Interviewer: What is the target, and where is the site?

Designer: It is ThiS, a sulfur carrier protein from Flexistipes sinusarabici. The site spans several strands, their neighbouring loops and the edge of a helix.

Interviewer: The target sequence is: MKLFVNDEEKHIEKDALLLHDLLLENGVENPDTVVVQLNGEFVEKGSYRKTYAKENDKVDFLYFVGGGRYERFNY

The starting nanobody is: QVQLQESGGGLVQAGGSLRLSCAASGSLDSNMLLGWYRQAPGKQRELVAVIVQTITIYADSVKGRFTISRDNAKNTVYLQMDSLRPEDTAVYYCNAADFNNLEYQYWGQGTQVTVSS

This is the structural model for those sequences.
Amino acid sequence: MKLFVNDEEKHIEKDALLLHDLLLENGVENPDTVVVQLNGEFVEKGSYRKTYAKENDKVDFLYFVGGGRYERFNY
Amino acid sequence: QVQLQESGGGLVQAGGSLRLSCAASGSLDSNMLLGWYRQAPGKQRELVAVIVQTITIYADSVKGRFTISRDNAKNTVYLQMDSLRPEDTAVYYCNAADFNNLEYQYWGQGTQVTVSS
């Protein structure tokens, strides 16, 4: 499938992927420390293990780094 | 443009409670990350808590003691601080950031919280 993760196109050899697993594949060590939007809608943290990213979905996420900064990245 | 004004800081004994308020003037949409940061003398500013819609994130050092909330009708975000410790002593800053464009951030002037032992 094709996804848009933090504004970058990604190709994944699956038809769907849980948001929890997508976050892990993008280097997030603890998914409970990120804020996620799926197609412009915020996703509750309790839902990451039951919400799928599918073909052409847009996934945006932010996590916190030291010094109180937010970051987006795609790897 | 958003302007932020903190209130509710002060002196409190260890084990006590304090409630901070941050009033926003201007438009806060549902994509705004609203948060509290703090800076102690000689330290870097650190995240305390963030809220966006119903989603909350806490620094590990405050989890279970502090609660962030918002009142959309009053355009205000709160930080309820319980079981305060001397190490919570800092200037507390309110922050608003656009999830979709992080270069647009707004900061309050800060409010002093002092926790005596």
């Amino acid at each position: 499938m094709k996804l848009f993760v933090n504004d970058e196109e990604k190709h994944i050899e699956k038809d769907a992927l849980l948001l929890h697993d997508l976050l892990l594949e993008n280097g997030v060590e603890n998914p409970d420390t990120v804020v996620v939007q799926l197609n412009g809608e915020f996703v509750e943290k309790g839902s990451y293990r039951k919400t799928y990213a599918k073909e052409n979905d847009k996934v945006d996420f932010l996590y916190f780094v030291g010094g109180g900064r937010y970051e987006r990245f795609n790897y | 443009q958003v302007q932020l004004q903190e209130s509710g800081g002060g002196l409190v004994q260890a084990g006590g409670s304090l409630r901070l308020s941050c009033a926003a003037s201007g438009s806060l949409d549902s994509n705004m990350l609203l948060g509290w940061y703090r800076q102690a003398p000689g330290k870097q500013r650190e995240l305390v808590a963030v809220i966006v819609q119903t989603i909350t994130i806490y620094a590990d050092s405050v989890k279970g003691r502090f609660t962030i909330s918002r009142d959309n009708a009053k355009n205000t975000v709160y930080l309820q601080m319980d079981s305060l410790r001397p190490e919570d002593t800092a200037v507390y800053y309110c922050n608003a950031a656009d999830f979709n464009n992080l270069e647009y951030q707004y900061w309050g002037q800060g409010t002093q919280v002092t926790v005596s032992s």

How should we read the results?

Designer: Every structure and binding outcome here is a prediction, with no measurement behind it. Numbering runs sequentially along each chain, without an antibody scheme. Each candidate is made from, and compared with, the working design, the best so far.

Interviewer: What's the verdict on Asn100His with Gln105Asp, both in CDR3?

Designer: Favorable: stronger predicted binding. Asn100 only grazes the target, whereas His100 hydrogen-bonds to target Gln37 and rests against Asp60. Position 105 gives up a faint contact with target Tyr70. The histidine looks the likelier contributor, but both mutations enter the working design together.

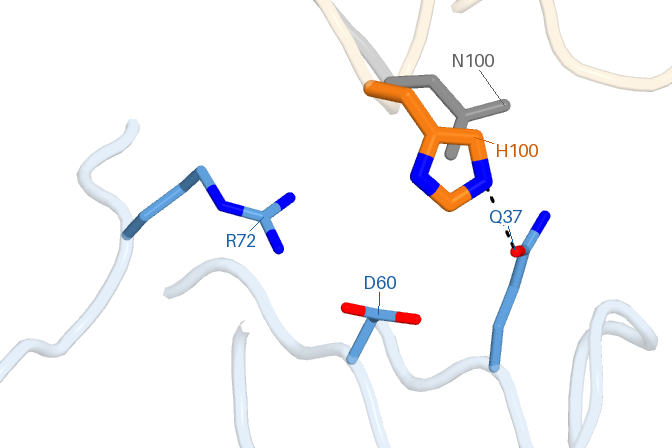
Asn100His near target Gln37, Asp60 and Arg72, with the old side chain gray, the new one orange and target residues blue. Throughout, dashed lines are the polar contacts of just the one model drawn; the description keeps to bonds found in a majority of the models.

Interviewer: Does Phe99Ala, in CDR3, improve binding?

Designer: No, predicted binding is far worse. Phe99 lies against target Val35, Gln37, Phe42, Asp60 and Leu62; with alanine, no reliable pose emerges. A methyl group presumably cannot cover that largely hydrophobic patch, so Phe99 stays.

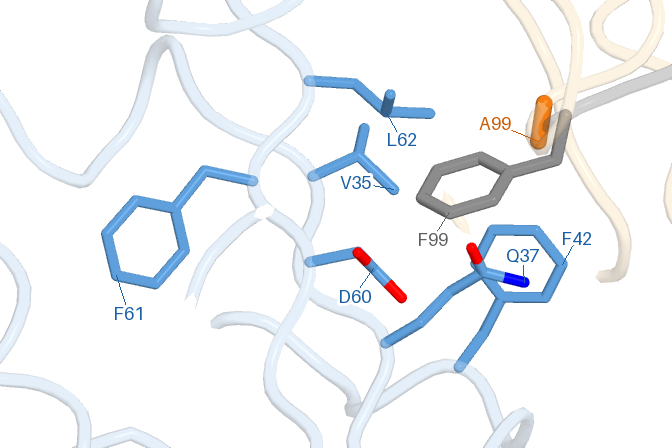
Phe99Ala beside target Val35, Phe42 and Leu62.

Interviewer: What verdict would you give Gln53Asp, in CDR2, with Phe99Pro?

Designer: Unfavorable; predicted binding drops sharply. Gln53 and Phe99 both touch target Phe42 beforehand, and the candidate has no dependable pose. Proline removes the aromatic ring and constrains the backbone, which could suffice, though the aspartate's share is unknown.

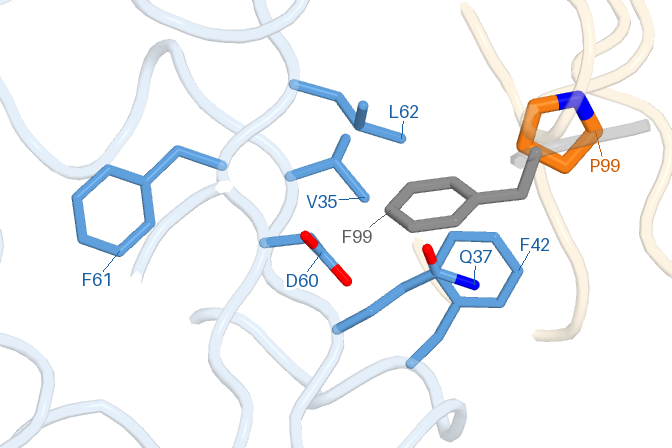
Phe99Pro beside target Val35, Gln37 and Phe42.

Interviewer: And the verdict on Ile57Thr, in CDR2, with Phe99Gly?

Designer: Much weaker predicted binding. Ile57 sits against target Thr33, Val34, Val35 and Tyr70. Threonine is smaller and more polar, and glycine has no side chain, so both plausibly sacrifice hydrophobic contact. The placement is too uncertain to describe new contacts.

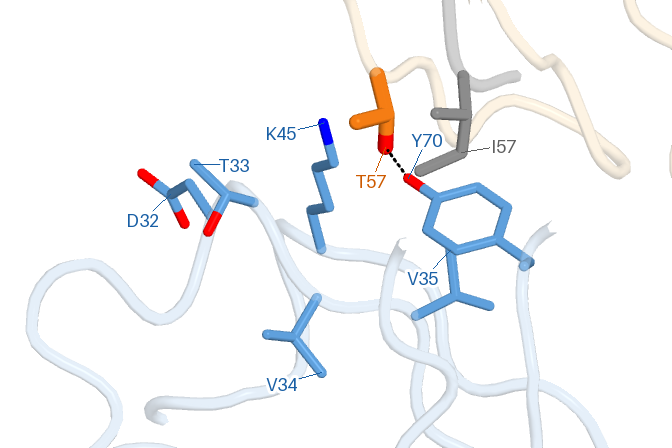
Ile57Thr near target Thr33, Val34, Val35 and Tyr70.

Interviewer: Does Asn31Tyr, in CDR1, with Val52Ile, in CDR2, improve binding?

Designer: No, the prediction is worse. Tyr31 trades asparagine's hydrogen bond to target Gln37 for contact with Phe42, while Ile52 meets target Val35 and Phe42 just as valine does. Binder Thr54 also loses its hydrogen bond to target Glu44. Those losses may outweigh a new salt bridge from binder Asp105 to target Arg69.

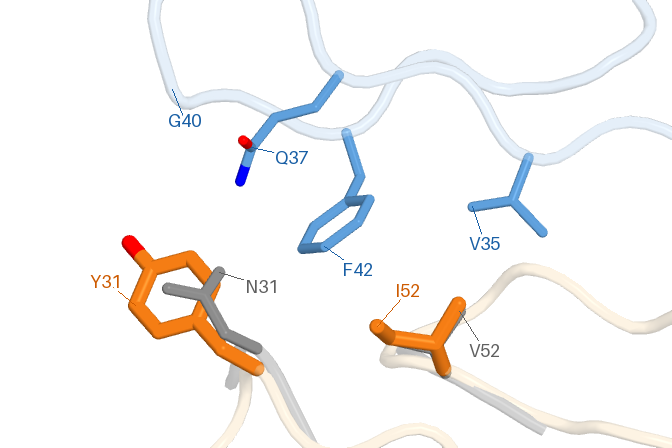
Val52Ile and Asn31Tyr near target Val35, Gln37 and Phe42.

Interviewer: How would you judge Ile55Gln, in CDR2, with Phe99Trp?

Designer: Unfavorable; predicted binding falls a long way. Position 55 leaves target Phe42 to touch Glu44 and hydrogen-bond to the Val43 backbone. Trp99 keeps phenylalanine's partners, adds target Phe61 and hydrogen-bonds to Gln37, but binder His100 loses its own bond to Gln37. The larger ring may disturb its neighbour.

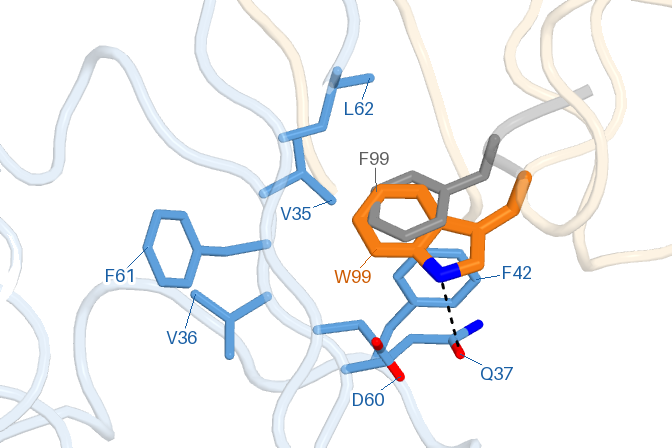
Phe99Trp among target Gln37, Phe42, Phe61 and Leu62.

Interviewer: What's the verdict on Thr56Trp, in CDR2, with Phe99Gln?

Designer: Far weaker predicted binding, with no trustworthy pose. Thr56 hydrogen-bonds to target Lys45 through its backbone, which tryptophan could in principle also do. A flexible, polar glutamine seems a poor substitute for the ring at 99, but the two effects cannot be separated.

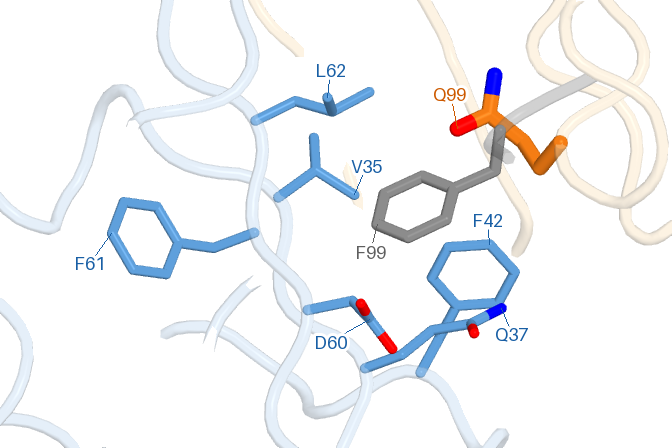
Phe99Gln laid onto the earlier design's pose, near target Val35, Phe42 and Leu62.

Interviewer: Does Ser30Tyr, in CDR1, with Gln53Glu improve binding?

Designer: Yes, in the prediction. Ser30 merely brushes target Phe42; tyrosine lies against Glu41 and Phe42 and hydrogen-bonds to the Phe42 backbone. Its ring and hydroxyl appear to suit a spot offering both a nonpolar surface and a polar partner. Glu53 retains glutamine's contact with Phe42, and binder Ile55 gains target Val35. Both mutations join the working design.

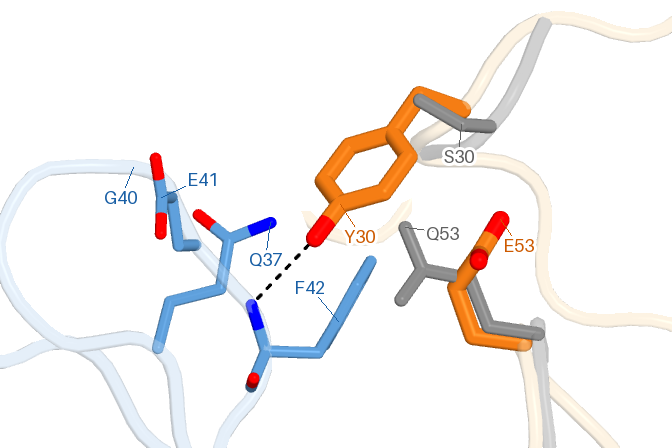
Ser30Tyr and Gln53Glu near target Glu41 and Phe42.

Interviewer: What verdict would you give Phe99Trp with Asn101Tyr, its CDR3 neighbour?

Designer: Unfavorable; predicted binding goes down steeply. Position 101 loses its light touch on target Arg72. Trp99 again reaches target Phe61 and bonds to Gln37, and again binder His100 loses that partner. Binder Tyr30 also loses its hydrogen bond. The repetition suggests tryptophan competes with His100, although it never appears alone.

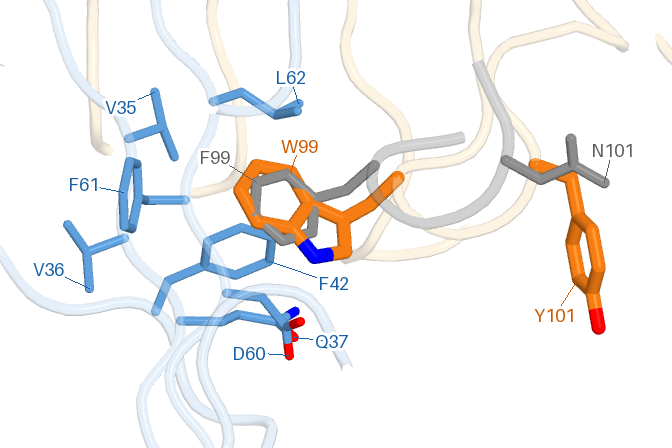
Phe99Trp and Asn101Tyr, with target Gln37, Phe42 and Phe61.

Interviewer: And the verdict on Ile57Glu with Phe99Asn?

Designer: Much weaker predicted binding, and no convincing pose. Ile57 now contacts target Thr33, Val34, Val35 and Phe64. Putting a charge there and a small amide in place of Phe99 probably mismatches both hydrophobic surfaces.

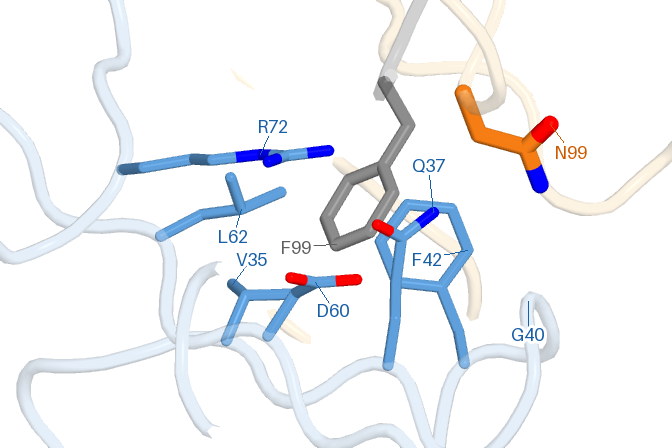
Phe99Asn near target Val35, Phe42 and Leu62.

Interviewer: Does Thr54Ser, in CDR2, improve binding?

Designer: No, it's roughly neutral in the prediction. Thr54 is only just in reach of target Glu44 at this stage, while serine hydrogen-bonds to it. Both offer a hydroxyl, which may make them interchangeable. The working design keeps threonine.

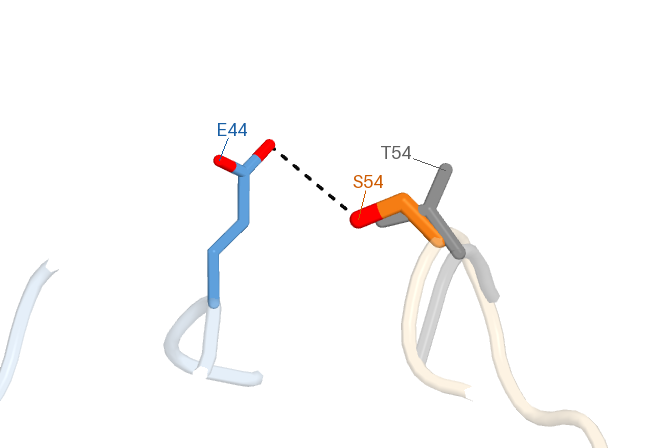
Thr54Ser beside target Glu44.

Interviewer: How would you judge Asn31Asp with Leu33Tyr, both in CDR1?

Designer: Unfavorable; predicted binding drops heavily. Asp31 preserves the hydrogen bond to target Gln37. Tyr33 presses against target Leu62 and Phe64, where leucine just skims Leu62, but binder framework residue Leu47 loses target Phe64 and Gly68. Either added bulk or added charge could be responsible.

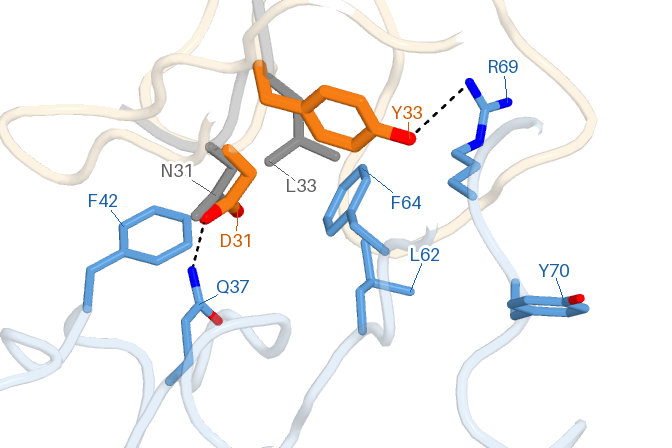
Leu33Tyr and Asn31Asp near target Gln37, Leu62 and Phe64.

Interviewer: What's the verdict on Leu102Arg, in CDR3?

Designer: Indifferent: no real predicted change. Leucine rests on target Leu62 and Tyr70, whereas arginine hardly meets anything beyond Arg72. That suggests leucine's packing contributes little here. The mutation is not carried forward.

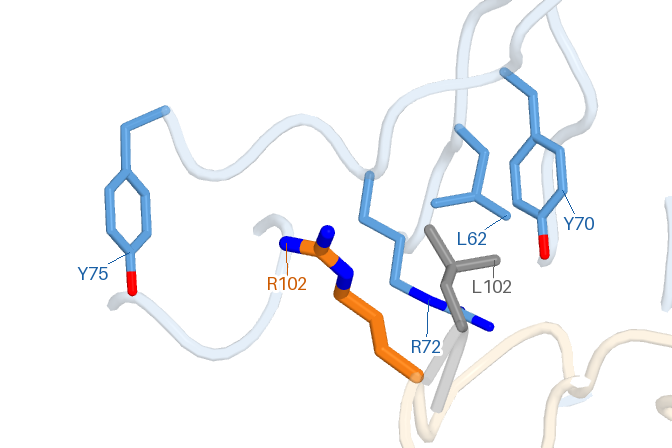
Leu102Arg near target Leu62, Tyr70 and Arg72.

Interviewer: Does Tyr30Ser with His100Asn improve binding?

Designer: No, predicted binding is far worse. Restoring these starting residues removes the hydrogen bonds to target Phe42 and Gln37 and the packing on Glu41 and Asp60, leaving only glancing contacts. Glu53 and Asp105 remain, so Tyr30 and His100 appear important as a pair, with their individual shares unresolved.

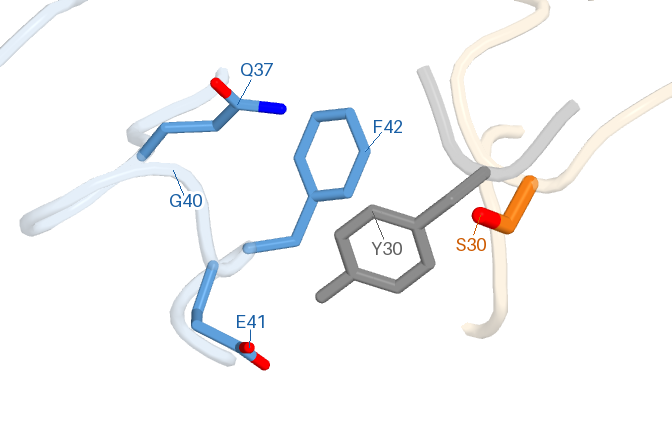
Tyr30Ser near target Glu41 and Phe42.

Interviewer: What verdict would you give Asn31Ser with Ile55Gly?

Designer: Unfavorable; predicted binding falls sharply. Ser31 loses the hydrogen bond to target Gln37, and Gly55 gives up Val35 and Phe42. Binder Tyr30 loses its contacts too, and binder Lys63 approaches the like charge of target Lys45. Shortening both side chains may unsettle the wider interface.

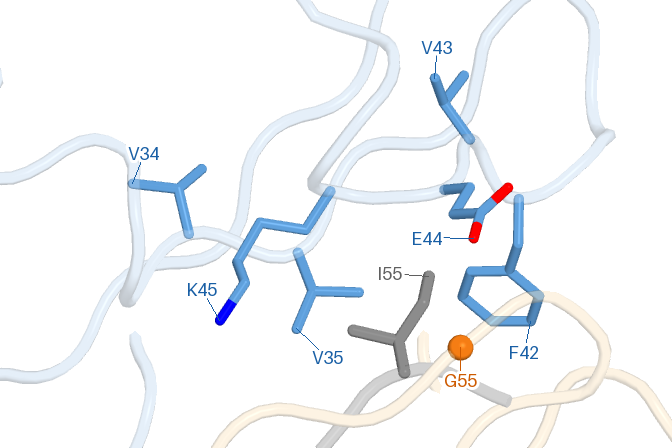
Ile55Gly near target Val35 and Phe42.

Interviewer: What's the verdict on Met32Ile, in CDR1?

Designer: Favorable: stronger predicted binding. Neither residue steadily touches the target, so direct contacts don't explain it. Binder Leu33 gains target Phe64, and the framework shifts: Tyr37 meets target Gly67, while Leu47 trades its packing for a backbone hydrogen bond with target Gly66. Branched isoleucine may reshape the loop. It enters the working design.

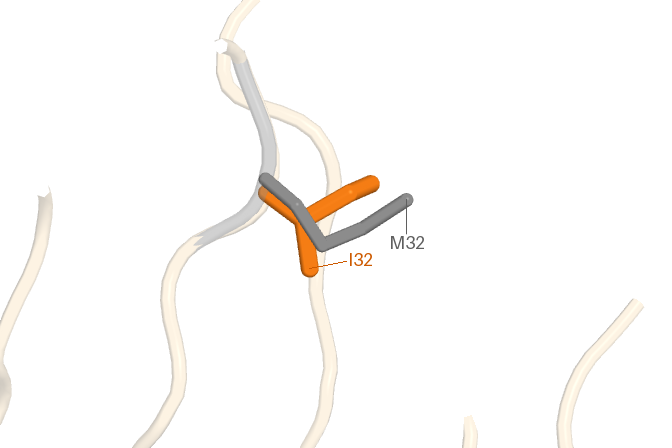
Met32Ile, with no target residue close enough to be drawn.

Interviewer: Which design is best overall?

Designer: The one carrying Ser30Tyr, Met32Ile, Gln53Glu, Asn100His and Gln105Asp. It is predicted to bind far better than the start, with moderate confidence in its interface.

Its sequence is: QVQLQESGGGLVQAGGSLRLSCAASGSLDYNILLGWYRQAPGKQRELVAVIVETITIYADSVKGRFTISRDNAKNTVYLQMDSLRPEDTAVYYCNAADFHNLEYDYWGQGTQVTVSS

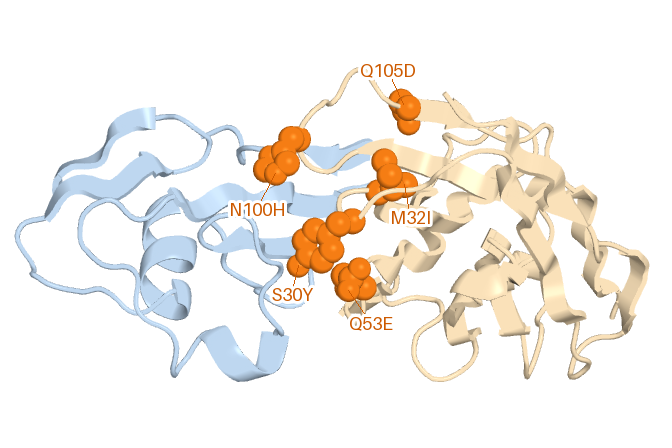
The final complex, with the target pale blue, the binder pale orange and side chains that differ from the start as orange spheres.

Interviewer: So what does this target want from a binder?

Designer: The predictions favor hydrophobic cover over target Val35, Phe42, Leu62 and Phe64. Binder Phe99 is central, with aliphatic Val52, Ile55 and Ile57 alongside. Around that core, they favor Tyr30 against target Phe42 and its backbone, and hydrogen-bonding Asn31 and His100 at target Gln37. Isoleucine at 32 seems to help indirectly, while position 54 tolerates serine and position 102 arginine.

They disfavor replacing Phe99: every candidate with a smaller, more polar or larger residue there fares much worse, though only alanine appears alone. Shrinking the isoleucines at 55 and 57, or making them polar, also looks risky, on evidence from paired mutations. So does extra bulk that gains contacts while neighbouring residues lose theirs.